Side-chain preferences of a minibinder against the eIF-4F 25 kDa subunit

Target, the eIF-4F 25 kDa subunit from Ascaridoidea: MVQPPSSLNWGADYYMFKEGIKPMWEDDNNIKGGRWLIVIDRQRRAQSLDEYWLELLLAITGEQFEDYGDQICGAAVNVRQRGDKVISLWTRDSYRDEANLRIGQIMKVKLNIPDSEPILYEVHRVCAALLIFYC

Starting design, an 84-residue minibinder: MSKKFSKEAKGMLYIQGLIPIQRMAAYPGPPPKDKNGKVISKNEYYMNKFKNRLIEIFGEKEYKKIVKLGEKMLNEILKEYKKR

Folding the sequences together gives this model.
Amino acid sequence: MVQPPSSLNWGADYYMFKEGIKPMWEDDNNIKGGRWLIVIDRQRRAQSLDEYWLELLLAITGEQFEDYGDQICGAAVNVRQRGDKVISLWTRDSYRDEANLRIGQIMKVKLNIPDSEPILYEVHRVCAALLIFYC
Amino acid sequence: MSKKFSKEAKGMLYIQGLIPIQRMAAYPGPPPKDKNGKVISKNEYYMNKFKNRLIEIFGEKEYKKIVKLGEKMLNEILKEYKKR
Repeated sequence: MVQPPSSLNWGADYYMFKEGIKPMWEDDNNIKGGRWLIVIDRQRRAQSLDEYWLELLLAITGEQFEDYGDQICGAAVNVRQRGDKVISLWTRDSYRDEANLRIGQIMKVKLNIPDSEPILYEVHRVCAALLIFYC
Repeated sequence: MSKKFSKEAKGMLYIQGLIPIQRMAAYPGPPPKDKNGKVISKNEYYMNKFKNRLIEIFGEKEYKKIVKLGEKMLNEILKEYKKR
């Protein structure tokens, strides 16, 4: 929809980041940060993905993260190899435990994710280092 | 000064919000009714829900700007696609 129809193949990504922040972990604004993520496996309905993405976009553009808005970098949807999709909310400073916890709690509320369903936080630099070690 | 989402981000929000509405409107089921009980199309029903969410978050004045910007951007995207 935002991209040409030819780009809607299984490799397409969606993202929305603050102006001046590239949607890559290597960007100066992302490199010391991390992301809250949810994996939507292939067996789940596509409706859940679309609803989660819409609510996440509303939350970040609507400044719904209280005093922690400066920690929000952007949001992304990526496709894993098996067809699972990952919805993620990127934060600036991974070491800010209180801010990141509150951001994750707000994300769960806004996306109507039940308390019993956990969301995961990944530190960008640590995740990248682990992938390199599997060479 | 901290970084901000661009003005165009809200236009893109509008455009990307159309995707789940189109998908939800395609689901089978009986025709919905508005708040007054009148039968309306599924597309109108879900578009009204999206409108109400935008107004709730941004207010009515900003909502109108968002729709205008989003429609303009969508037309530009579609026009550029047709040239290819």

The site centres on a target helix bearing the hydrophobic Trp53, Leu54, Leu57 and Leu58, bordered by Gln47, Asp50 and Glu55. The binder's first two helices lie against it, while its N-terminal loop follows the target's strand and loop from Met16 to Ile21. All structures and outcomes here are computed, and no binding has been measured.

1. The first step is K3W+I15F+M24T+I77W. In the starting design, binder Lys3 rests against target Lys18, Ile21 and Asn29, binder Met24 meets target Gln47, and both isoleucines graze the target's N-terminus. The variant ranks worse and is set aside. It cannot be placed reliably on the target, so its contacts offer no explanation.

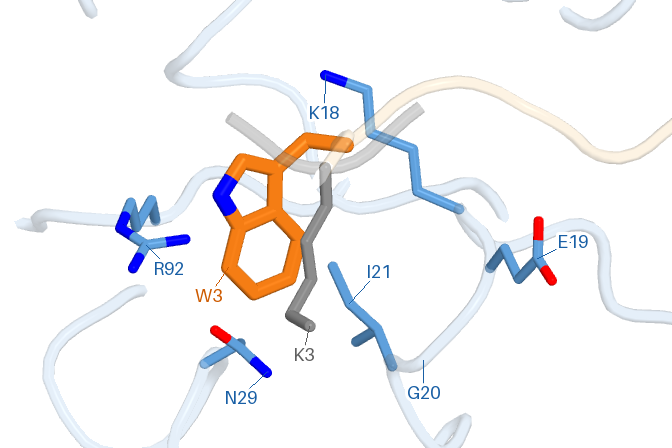
K3W near target Lys18, Ile21 and Asn29, with the old side chain gray, the new one orange and target residues blue. In every panel, a dashed line is a polar contact in that particular model; the text follows the consensus of the predictions, so the two can differ.

2. K4S+A9L+Y27F+I57T alters residues that contact, respectively, the target's Glu19 backbone, Met16, Gln47, and Leu58 with Gly62. The set is predicted to be strongly deleterious, and its binding mode is uncertain. Phenylalanine lacks the hydroxyl for a side-chain hydrogen bond to target Gln47, one possible cost among several.

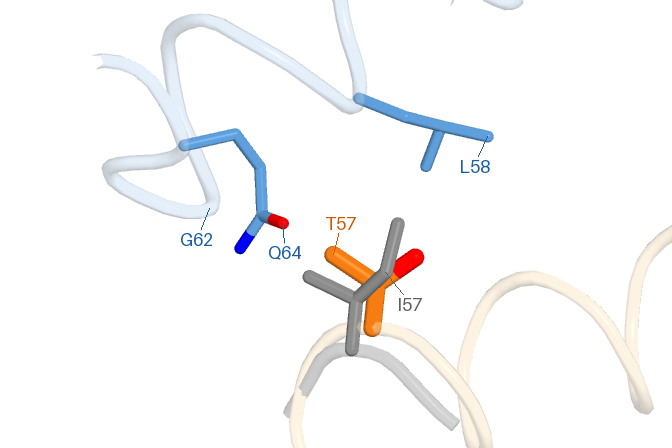
I57T beside target Leu58, Gly62 and Gln64.

3. Next comes F5L+I19L+Y27K+R53A. Binder Phe5 nestles among target Met16, Phe17, Ile60 and Ile72, and binder Ile19 brushes target Tyr14 and Asp50. The tyrosine hydrogen-bonds to target Gln47, and the arginine forms a salt bridge with target Glu55. This design ranks far worse, with no dependable placement. Leucine may fill the phenylalanine's niche poorly, but the edits cannot be separated.

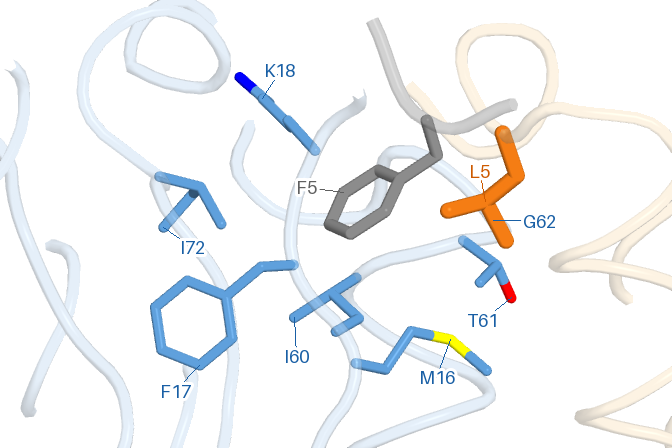
F5L, overlaid on the earlier pose, among target Met16, Phe17 and Ile60.

4. In G17N+M24Q+L54K, the original glycine lightly touches target Leu54, the methionine lies against target Gln47, and the leucine skims target Leu58. The result ranks far worse. Its interface is unresolved, though polar groups would plausibly be costly to bury beside the target's leucines.

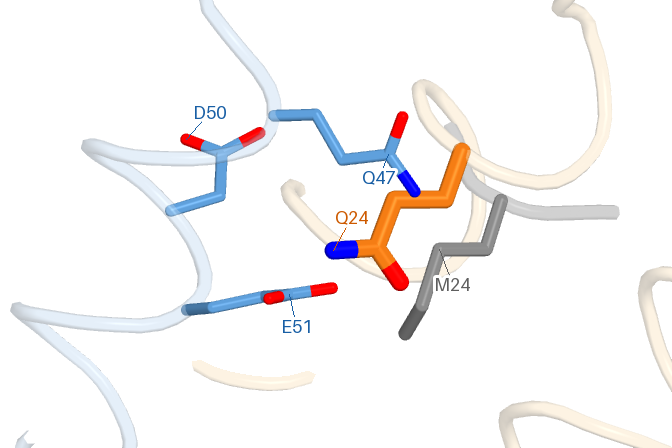
M24Q with target Gln47, Asp50 and Glu51.

5. S2M+M12D+R23H+R53F replaces two residues marginally in contact with target Asp70 and Met16, and two arginines paired with target Asp50 and Glu55. The predicted effect is strongly deleterious. No trustworthy complex emerges; removing positive charges and adding a negative one may suit this acidic border badly.

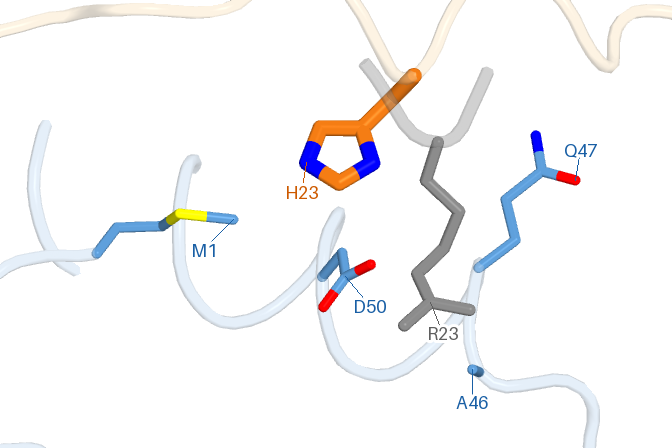
R23H, superposed on the earlier pose, near target Ala46, Gln47 and Asp50.

6. With A9M+M12R+F50L+I57N, the step changes two neighbours of target Met16, a phenylalanine lying on target Leu54, and an isoleucine against target Leu58 and Gly62. It ranks worse than the starting design. The new contacts are too uncertain to read, so thinner hydrophobic cover on the target helix is only a possible cause.

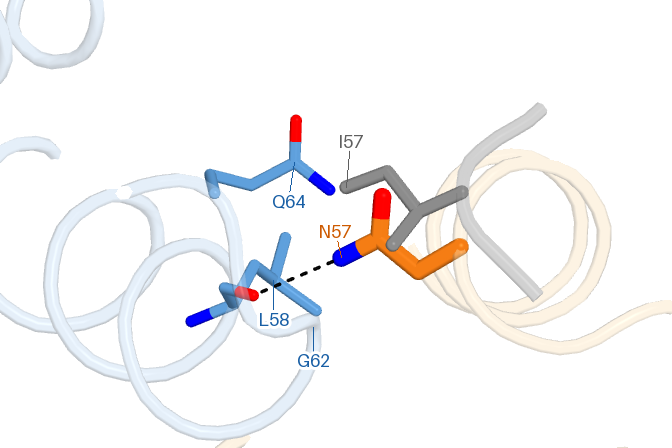
I57N alongside target Leu58, Gly62 and Gln64.

7. L54Y+F58D+Y81W affects binder Leu54, at the fringe of target Leu58, binder Phe58, seated on target Thr61 and Gly62, and binder Tyr81, which has no stable contact. The combination ranks far worse, leaving the starting design as the running best. The variant lacks a credible pose, perhaps because a carboxylate replaces an aromatic packing surface.

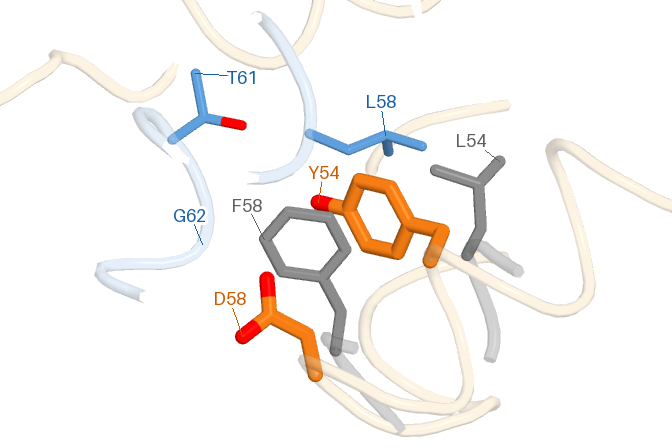
F58D and L54Y near target Leu58, Thr61 and Gly62.

8. The edits are K7E+P20L+R53A+I77M. Binder Pro20, in the first helix, meets target Asp50, while binder Arg53, in the second, pairs with target Glu55 and leans on target Leu58. The lysine has no steady partner, and the isoleucine only brushes the target's N-terminus. The variant ranks better and becomes the running best. Binder Leu20 now reaches target Trp53 and Leu54 as well as Asp50, whereas binder Ala53 gives up the salt bridge and the other two new residues make no lasting contact. Elsewhere, binder Met24, Tyr27 and Tyr46 gain contacts with target Glu51, Ala46 and Gln47, respectively. Leucine probably helps by adding hydrophobic surface and suiting a helix better than proline, although its effect is not isolated.

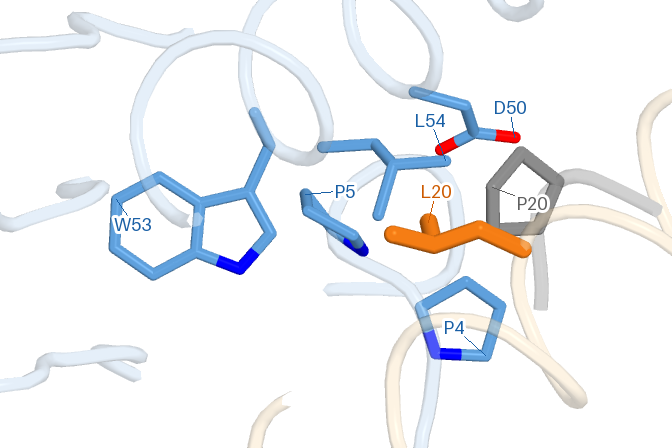
P20L with target Asp50, Trp53 and Leu54.

9. I57Y+N75K changes binder Ile57, now against target Leu58, Gly62 and Gln64, and an asparagine in the third helix with no regular contact. The pair is predicted to be beneficial and is carried forward. Binder Tyr57 keeps target Leu58 and Gln64 and adds packing and a hydrogen bond with target Lys110, while binder Ala53 settles onto target Leu58. Since binder Lys75 remains unengaged, the tyrosine's longer reach is the likelier cause.

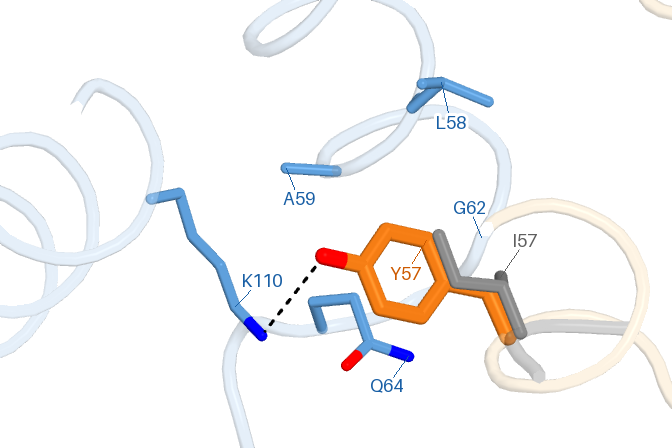
I57Y among target Leu58, Gln64 and Lys110.

10. F5W+R23Y enlarges the ring held by target Met16, Phe17 and Ile60, and replaces an arginine engaging target Pro4, Ser6 and Asp50. The prediction is roughly neutral, and the running best stands. Binder Trp5 keeps most of the niche and hydrogen-bonds to the backbone of target Ile60, but binder Tyr23 scarcely reaches target Asp50, and binder Ala9 loses target Met16. Gains and losses may cancel.

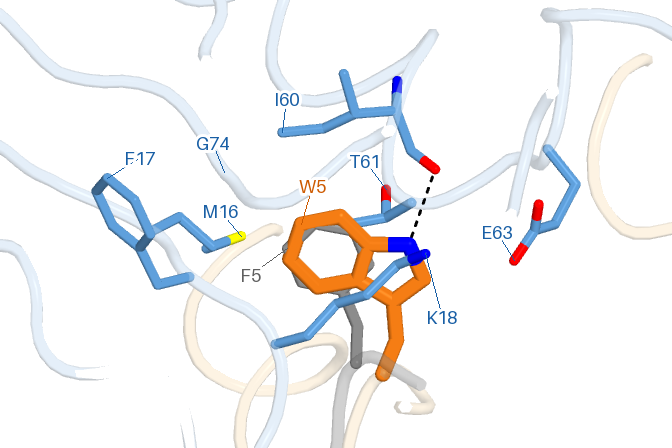
F5W amid target Met16, Phe17, Ile60 and Thr61.

11. K3R+F5Y+Q16I+Y57W edits two loop residues that both touch target Lys18, along with the glutamine and tyrosine hydrogen-bonded to target Trp53 and Lys110, respectively. The design ranks far worse and has no well-defined pose. Three edits are chemically conservative, but isoleucine cannot reproduce the glutamine's hydrogen bond, which may contribute.

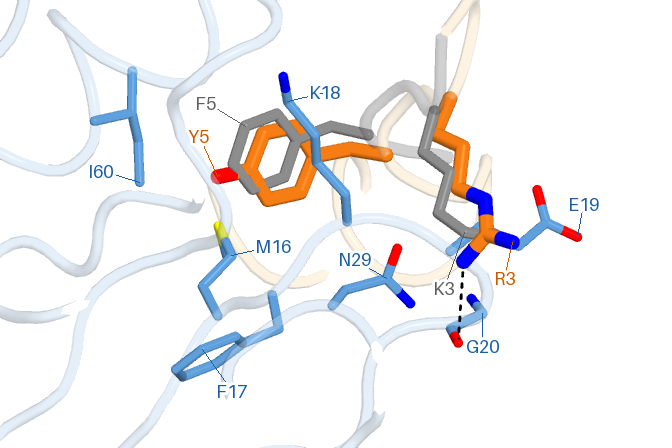
F5Y and K3R near target Met16, Phe17, Lys18 and Asn29.

12. Before I21Y+Y27H, binder Ile21 just reaches target Leu54, and binder Tyr27 covers target Ala46 and Gln47 while hydrogen-bonding to target Asp50. These edits are predicted to be strongly deleterious. Binder His27 bonds to target Gln47 and binder Tyr21 lies on target Leu54, but binder Phe50 loses target Leu54 and Leu58, and binder Gln16 leaves target Leu57. The added ring may displace better packing than it supplies.

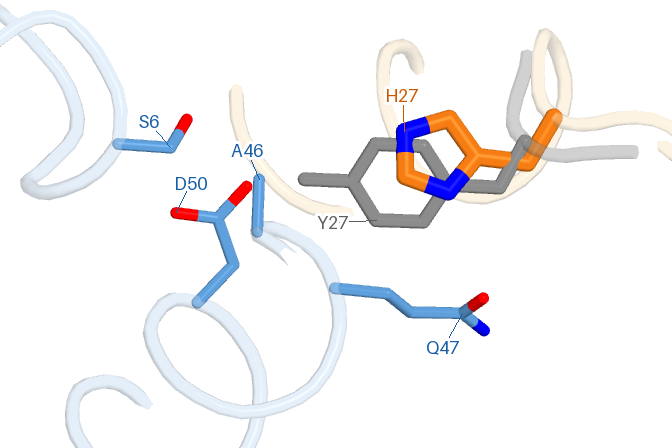
Y27H beside target Ala46, Gln47 and Asp50.

13. A9Q+P32K+A53L replaces alanines resting on target Met16 and Leu58, and a loop proline without a steady contact. The variant ranks far better and takes over as the running best. Binder Gln9 hydrogen-bonds to the backbone of target Phe17, binder Leu53 lies against target Leu58, and binder Lys32 stays free. Binder Lys49 gains a salt bridge to target Glu55, though packing on target Asn29, binder Gln16's contact with target Leu57 and the hydrogen bond to target Lys110 lapse. The new polar links and fuller cover of target Leu58 plausibly outweigh these losses, but no single edit can be credited.

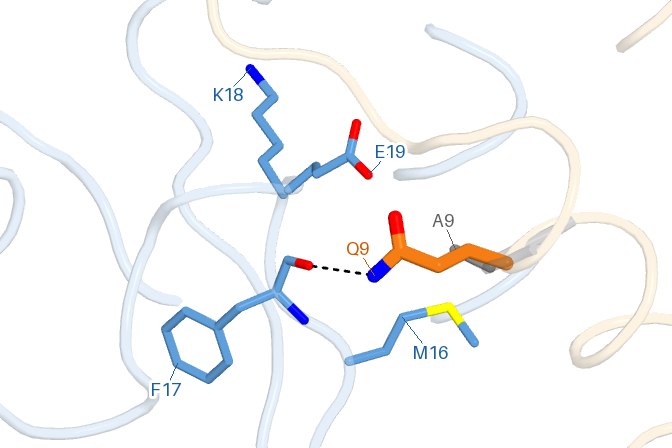
A9Q next to target Met16, Phe17 and Lys18.

14. Q16M+L53Y exchanges the glutamine that touches target Val2 and bonds to target Trp53, and the leucine on target Leu58. It ranks far worse. Binder Met16 turns to target Tyr14, binder Tyr53 spans target Glu55 and Leu58, and binder Tyr57 loses target Lys110. The missing hydrogen bond, crowding along the second helix, or both could be responsible.

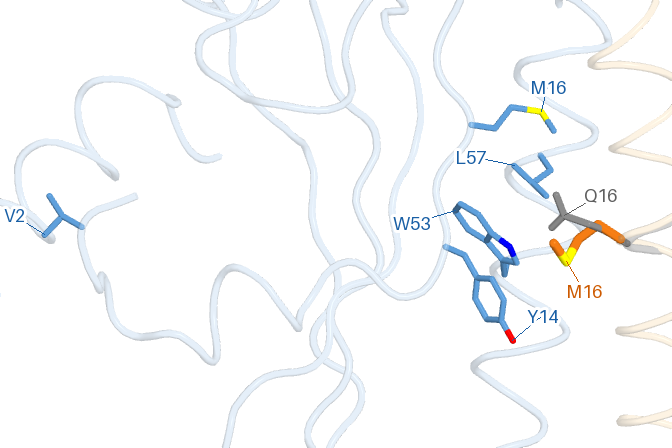
Q16M with target Val2, Tyr14 and Trp53.

15. M1N+K3S+S6H+K10T changes the binder's N-terminal region, where Lys3 lies along target Lys18 and Ile21. Binder Ser6 and Lys10 graze target Glu19 and Thr61, respectively, and the methionine has no fixed partner. A strongly deleterious effect is predicted. Binder Ser3 makes only a backbone hydrogen bond with target Lys18, binder His6 meets target Glu19, and the other two are unengaged. Lost lysine packing may matter, but the contacts hardly explain so large a drop.

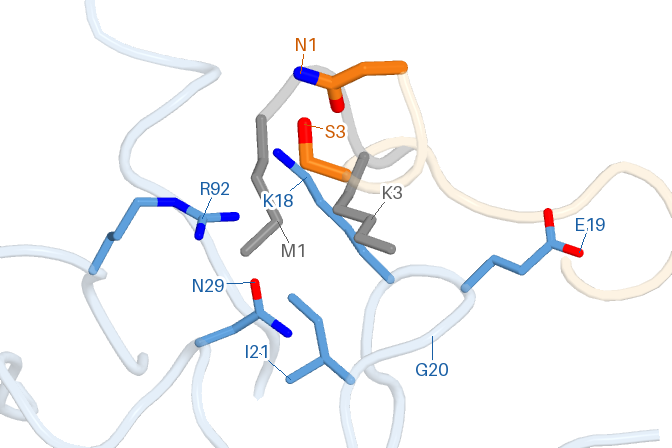
K3S and M1N near target Lys18, Glu19 and Ile21.

16. F5D+R23H removes the ring among target Met16, Phe17 and Ile60, and the arginine bridging to target Asp50. The variant ranks far worse and cannot be positioned with confidence. Because that arginine is also lost in the neutral step 10, a charge in the hydrophobic niche is the likelier cause, though histidine may contribute.

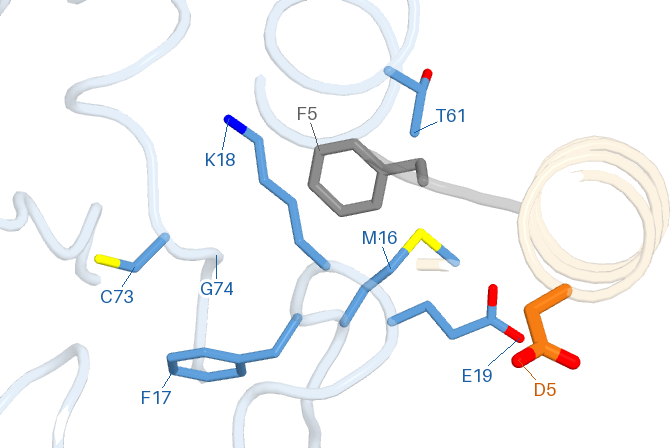
F5D, overlaid on the earlier pose, beside target Met16, Phe17 and Thr61.

The best design overall comes from step 13 and carries K7E+A9Q+P20L+P32K+R53L+I57Y+N75K+I77M. It ranks far better than the start, and its interface is predicted with confidence.

Final design: MSKKFSEEQKGMLYIQGLILIQRMAAYPGPPKKDKNGKVISKNEYYMNKFKNLLIEYFGEKEYKKIVKLGEKMLKEMLKEYKKR

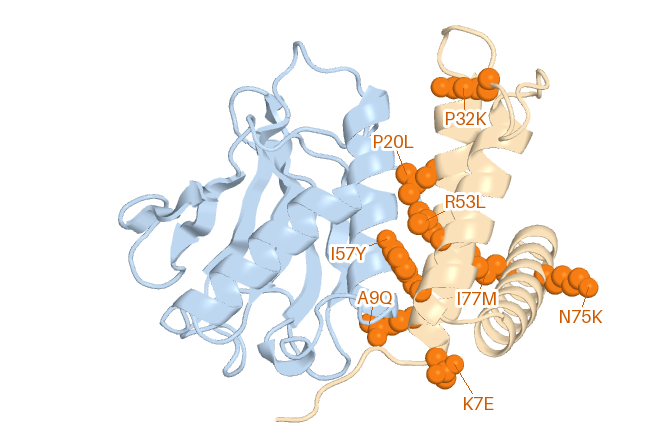
The final complex, with the target pale blue, the binder pale orange and side chains that differ from the start as orange spheres.

Against this target, the predictions favor hydrophobic cover of the helix's Leu54, Leu57 and Leu58, supplied by binder Leu13, Leu20, Phe50 and Leu53 and extended by binder Tyr57 and Phe58. Near the target's strand, they favor an aromatic residue, phenylalanine or perhaps tryptophan, at binder position 5, with lysine at position 3. Polar links complete the modelled interface: binder Gln9 to the target's Phe17 backbone, binder Gln16 to target Trp53, and binder Tyr46 to target Gln47, which binder Met24 and Tyr27 also cover. Binder Arg23 and Lys49 pair with target Asp50 and Glu55, although individual salt bridges appear replaceable.

The predictions disfavor charged or small polar residues in place of the binder's hydrophobic contacts at 5, 57 and 58, nonpolar replacements at 16, loss of tyrosine at 27, and aromatic bulk at 21 or 53. Each preference is inferred from edits made in combination.